Researcher: The target is UPF0301 protein EH165_15105 from Actinomycetes.

Target sequence: MSEHSGVKSGSLLVASPELRGPDFGRTVVYMITHGEEGSLGVVLNKPSEIPVQNVLPQWTELAAKSKVVFVGGPMELSSAMCVGVCRPGVDASDIEGLAPIAGPVCLVSVDSAAGPKGLYLKGVRIFGGHAGWAPGQLVDEVAEGAWSVVASSPQDVLAGPKVDVWFEVLRRQRFPLRWQAWHPGDLERN

Starting minibinder: MKKSKVEKYFDFILKEPSLAIILMMLAVPHLSEKELKELYEKIKNHPKLKKYSEIFKKMIEYKYKR

Modeller: All structures and outcomes here come from computational prediction, so real binding may differ.

Researcher: The first trial is K8P/L23R. In the binder's first helix, K8 rests against target D94 and hydrogen bonds to its backbone. In the second helix, L23 touches target L107. What happens?

Modeller: Predicted binding is far weaker, with no reliable placement on the target. Proline may distort the helix, and arginine may bring charge into a greasy contact, but either could be responsible. The starting design stays.

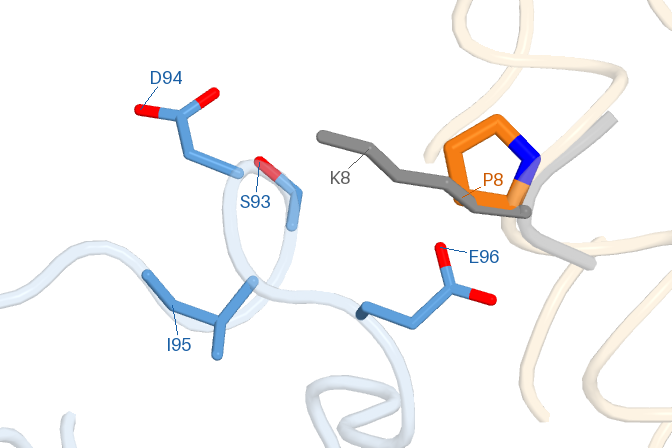
Binder K8P, overlaid on the starting pose near target S93 to E96, with the old side chain gray, the new one orange and target residues blue. Each close-up shows one of several predicted models, with close polar atoms joined by dashes; a bond that most other predictions lack is treated as absent in the text.

Researcher: What about F12L/L26N? Binder F12 lies across target G97 to A99 and L107 to S109, while binder L26 meets target I32, T33, I101 and L107.

Modeller: The pair is predicted to destabilize the complex severely and is dropped. The binder's position becomes uncertain. A smaller side chain at 12 and a polar one at 26 plausibly both erode hydrophobic packing.

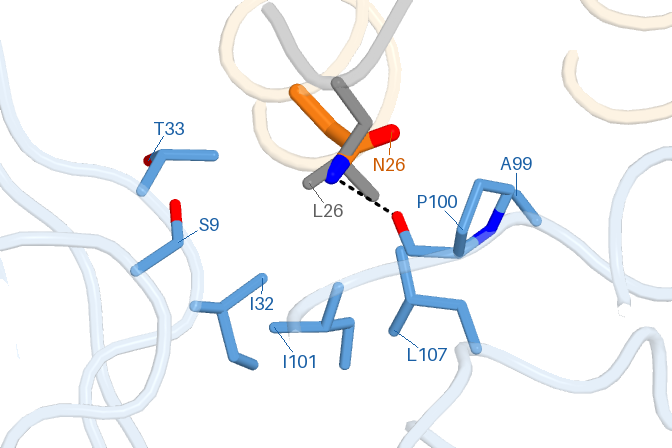
Binder L26N near target I32, T33, I101 and L107.

Researcher: K3Y replaces a lysine near the binder's N-terminus that forms a salt bridge with target E96.

Modeller: Predicted affinity is about the same, and K3 stays. Tyrosine leans on E96, while binder K8 shifts its backbone hydrogen bond from target D94 to L98. The salt bridge seems replaceable.

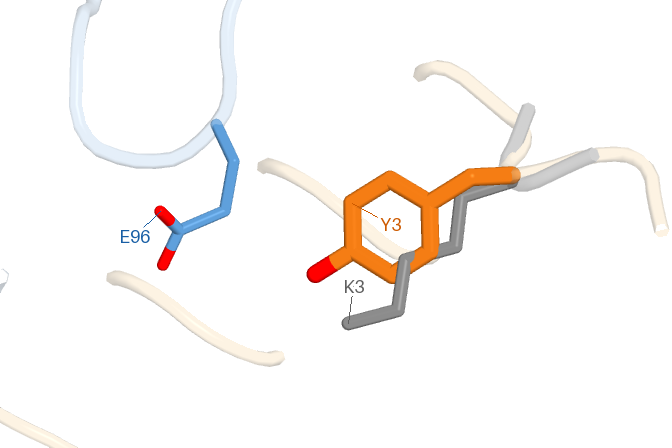
Binder K3Y beside target E96.

Researcher: And M25R? This methionine in the binder's second helix sits against target T33.

Modeller: Predicted binding is stronger, making this the best design so far. Arginine preserves the T33 packing, adds a hydrogen bond to it and forms a salt bridge with target E37. Its long stem probably stands in for methionine while its charged tip reaches the acidic loop.

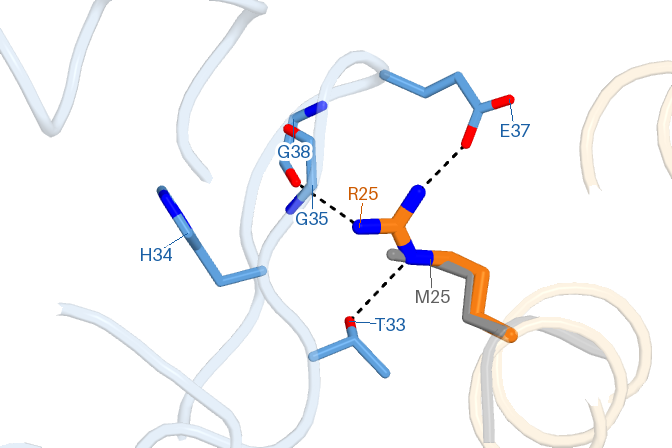
Binder M25R with target T33, H34 and E37.

Researcher: I13M alters a residue in the binder's first helix with no lasting target contact.

Modeller: It is predicted to be harmless but offers no gain, so I13 remains. Methionine also stays clear of the target. Binder R25 picks up a hydrogen bond to the target's E37 backbone, and binder I22 loses touch with target M81.

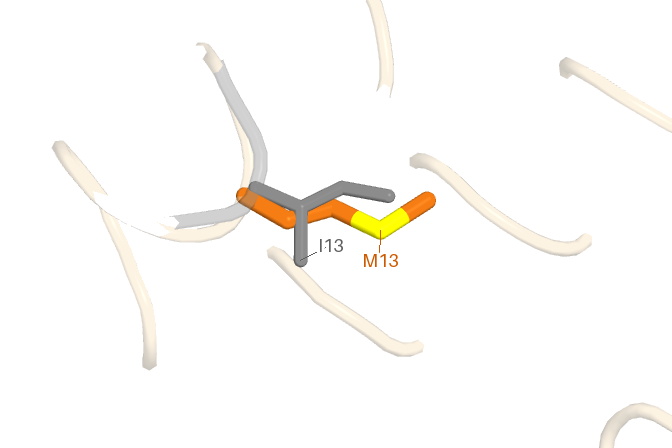
Binder I13M, with no target residue near enough to draw.

Researcher: How does R25F fare? The binder's arginine has the packing and hydrogen bond at target T33 and the salt bridge to E37.

Modeller: This variant is a much poorer predicted binder, so R25 stays. The ring lies against target T33 and H34 but cannot make either polar interaction. Hydrophobic bulk appears to be a poor replacement for them.

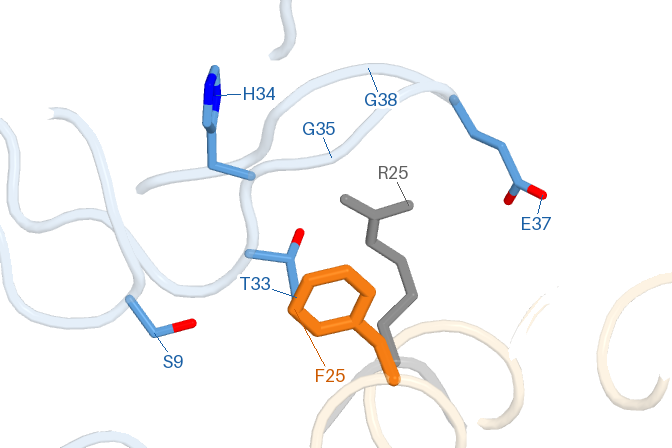
Binder R25F near target T33, H34 and E37.

Researcher: Next comes E16Q/I22T/P29E/I55E. Binder E16, in a loop, touches target S109 and hydrogen bonds to it and to the V110 backbone. Binder I22 contacts target L40 and M81, while P29 and I55 have no regular partners.

Modeller: Predicted affinity is higher, and all four carry forward. Q16 retains both hydrogen bonds, T22 only grazes the hydrophobic patch, E29 hydrogen bonds to target S9, and E55 makes no stable contact. Binder H30 also gains hydrogen bonds to the backbone of target P100 and I101. Removing negative charge near target D111 may help, as may replacing a helical proline, but no single substitution can be credited.

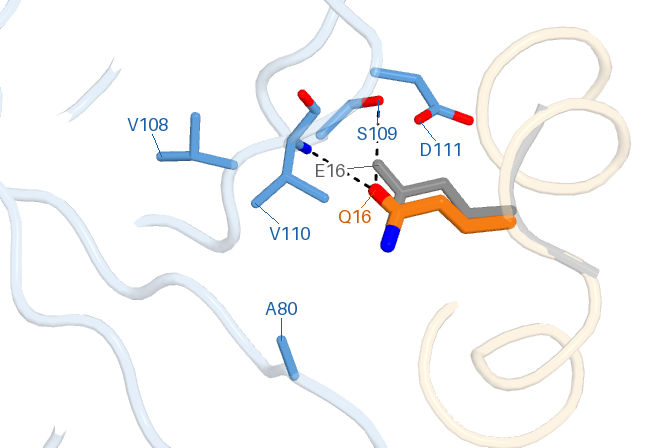
Binder E16Q near target S109, V110 and D111.

Researcher: M24E/E61D changes the binder's second and fourth helices, at positions without consistent target contacts. What is the result?

Modeller: The pair is predicted to stabilize the complex and joins the best design so far. Neither new residue engages the target, although binder M59 now settles against target E37. The contacts offer no clear explanation.

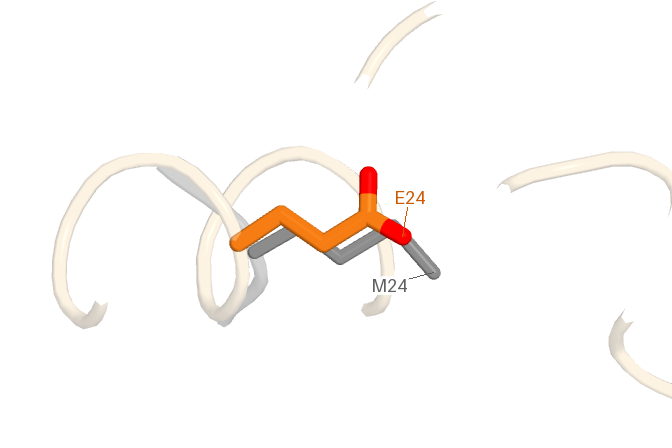
Binder M24E, with no target residue close enough to show.

Researcher: Consider T22P/H30Q. Binder T22 brushes target I32, T33, L40 and L107. Binder H30 rests on target P100 and has those backbone hydrogen bonds.

Modeller: Predicted binding hardly changes, and the pair is not adopted. P22 meets target L40, while Q30 stays against P100 without the hydrogen bonds. Either those bonds matter little or the proline compensates.

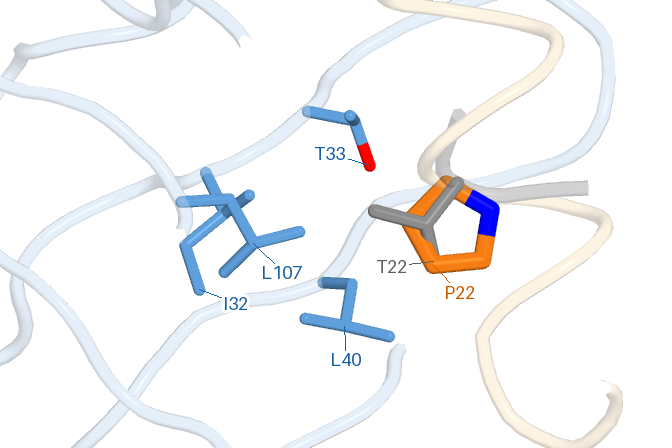
Binder T22P among target I32, T33, L40 and L107.

Researcher: What about D11R/L26F? Binder D11 lies near the similarly charged target E96, and binder L26 nestles against target T33, I101 and L107.

Modeller: Together they are predicted to be very harmful, leaving no dependable bound arrangement, and are discarded. Arginine would seem to suit E96, so the ring at 26 may be crowding its site, though this trial cannot separate the two.

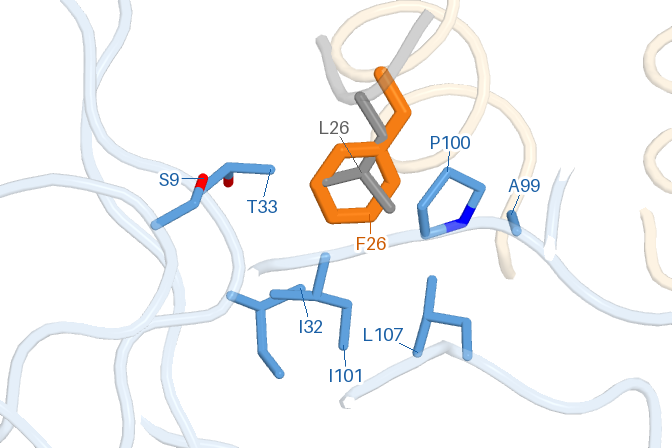
Binder L26F near target T33, I101 and L107.

Researcher: Now F12W/T22I/R25M/E29K. Binder F12 covers the target around A99 and L107, and T22 skims the patch around target L40. Binder R25 touches target T33 and now pairs with both E36 and E37, while E29 hydrogen bonds to target S9.

Modeller: Predicted affinity is much lower, so none is kept. W12 covers similar ground plus target L98, and I22 regains L40 and M81. M25 and K29 touch the target but lose the salt bridges and hydrogen bond, respectively. Binder K8 trades its backbone partner, target D94, for S93 and I95. Losing R25 is a likely contributor, given the earlier benefit of arginine over methionine.

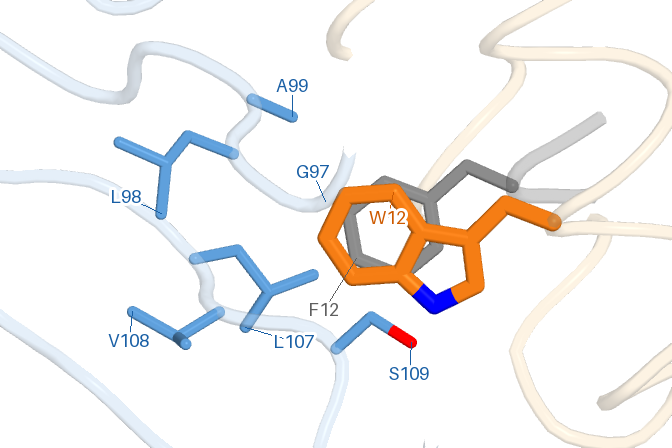
Binder F12W against target G97 to A99 and L107 to S109.

Researcher: Then there is K5R/D11N/I21K/R25L. Binder K5 touches target S93, D11 is near target E96, and I21 grazes target E37. R25 has its T33 contact and salt bridges.

Modeller: This is a poorer predicted binder and is set aside. R5 still meets S93, while N11 and K21 only brush E96 and E37. L25 keeps the T33 contact without the salt bridges, the most obvious loss.

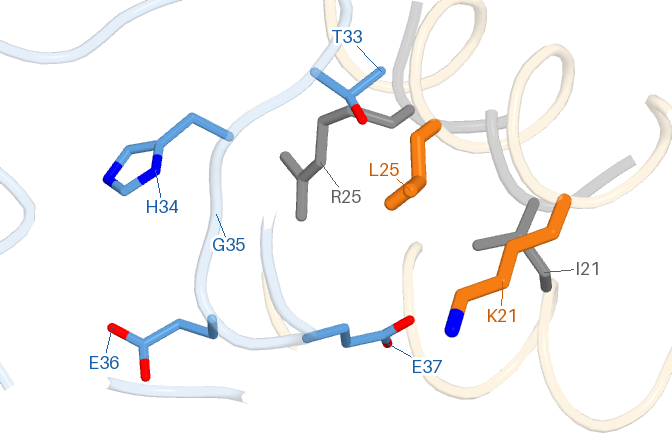
Binder R25L and I21K near target T33 to E37.

Researcher: And R25L alone, replacing that same arginine against target T33, E36 and E37?

Modeller: Predicted binding is far weaker, so arginine stays. Leucine touches only T33, which supports the importance of the salt bridges. The drop was milder in the previous trial, so the accompanying substitutions may have partly compensated.

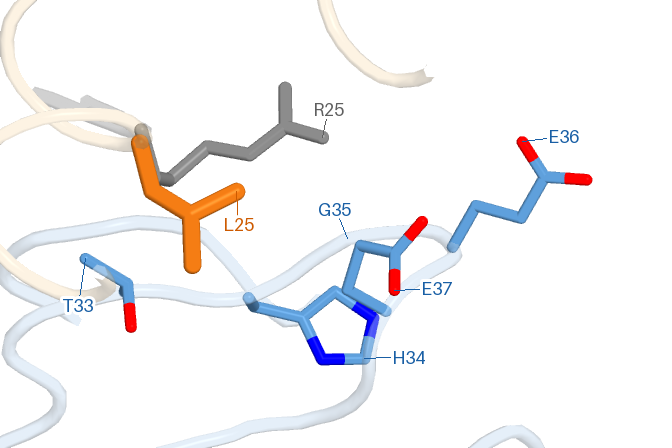
Binder R25L with target T33, E36 and E37.

Researcher: L19F enlarges a binder loop residue that lies against target M81.

Modeller: Predicted affinity is essentially unchanged, and L19 is retained. The ring reaches target A80 as well as M81. There seems to be room here, but little reward for filling it.

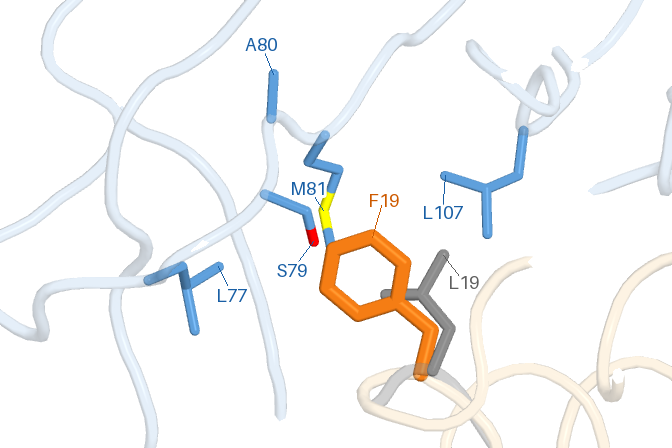
Binder L19F near target A80 and M81.

Researcher: What does E55H do? In the binder's fourth helix, E55 now rests against target E37, despite their like charges.

Modeller: It is predicted to be harmful, so E55 stays. Histidine scarcely reaches E37, and binder M59 loses its contact there too. The lost packing may outweigh any relief from repulsion.

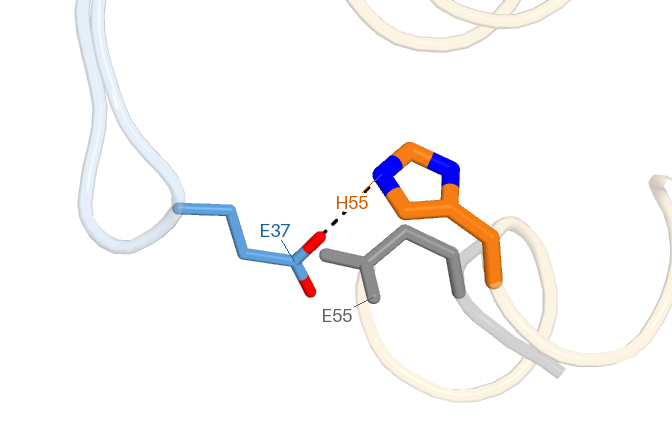
Binder E55H beside target E37.

Researcher: Which design is best overall?

Modeller: The one from trial 8, carrying E16Q/I22T/M24E/M25R/P29E/I55E/E61D. Its predicted binding is far stronger than the starting design's, and its interface is modelled with confidence.

Final sequence: MKKSKVEKYFDFILKQPSLAITLERLAVEHLSEKELKELYEKIKNHPKLKKYSEEFKKMIDYKYKR

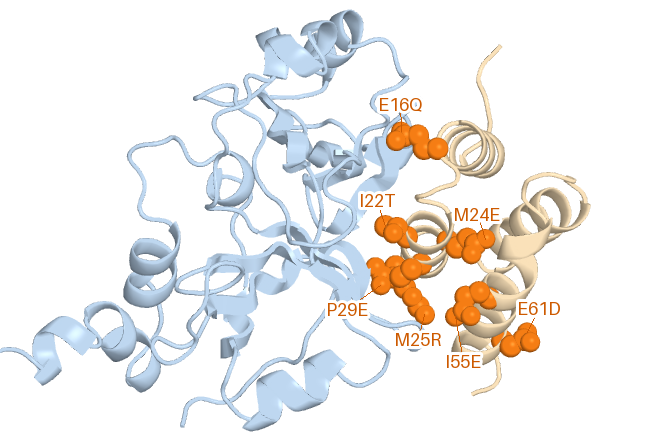
The final complex, with the target pale blue, the binder pale orange and side chains that differ from the start as orange spheres.

Researcher: What does this target want from a binder?

Modeller: The predictions most clearly favor arginine at binder position 25, lying along target T33 and pairing with E36 and E37. Methionine, leucine and phenylalanine all fare worse there.

They also favor keeping the hydrophobic binder residues F12, L23 and L26 around target L107, although these were changed only in combinations. Around that patch, the best design hydrogen bonds through K8 to the target's D94 backbone, Q16 to S109 and V110, and E29 to S9. Binder positions 3, 13 and 19 tolerate the alternatives tried, as do 22 and 30 together.

The predictions argue for caution with proline at binder position 8, charge at 23, and changes of size or polarity at 12 and 26. They also disfavor histidine in place of binder E55, so an apparent charge clash is not always worth removing.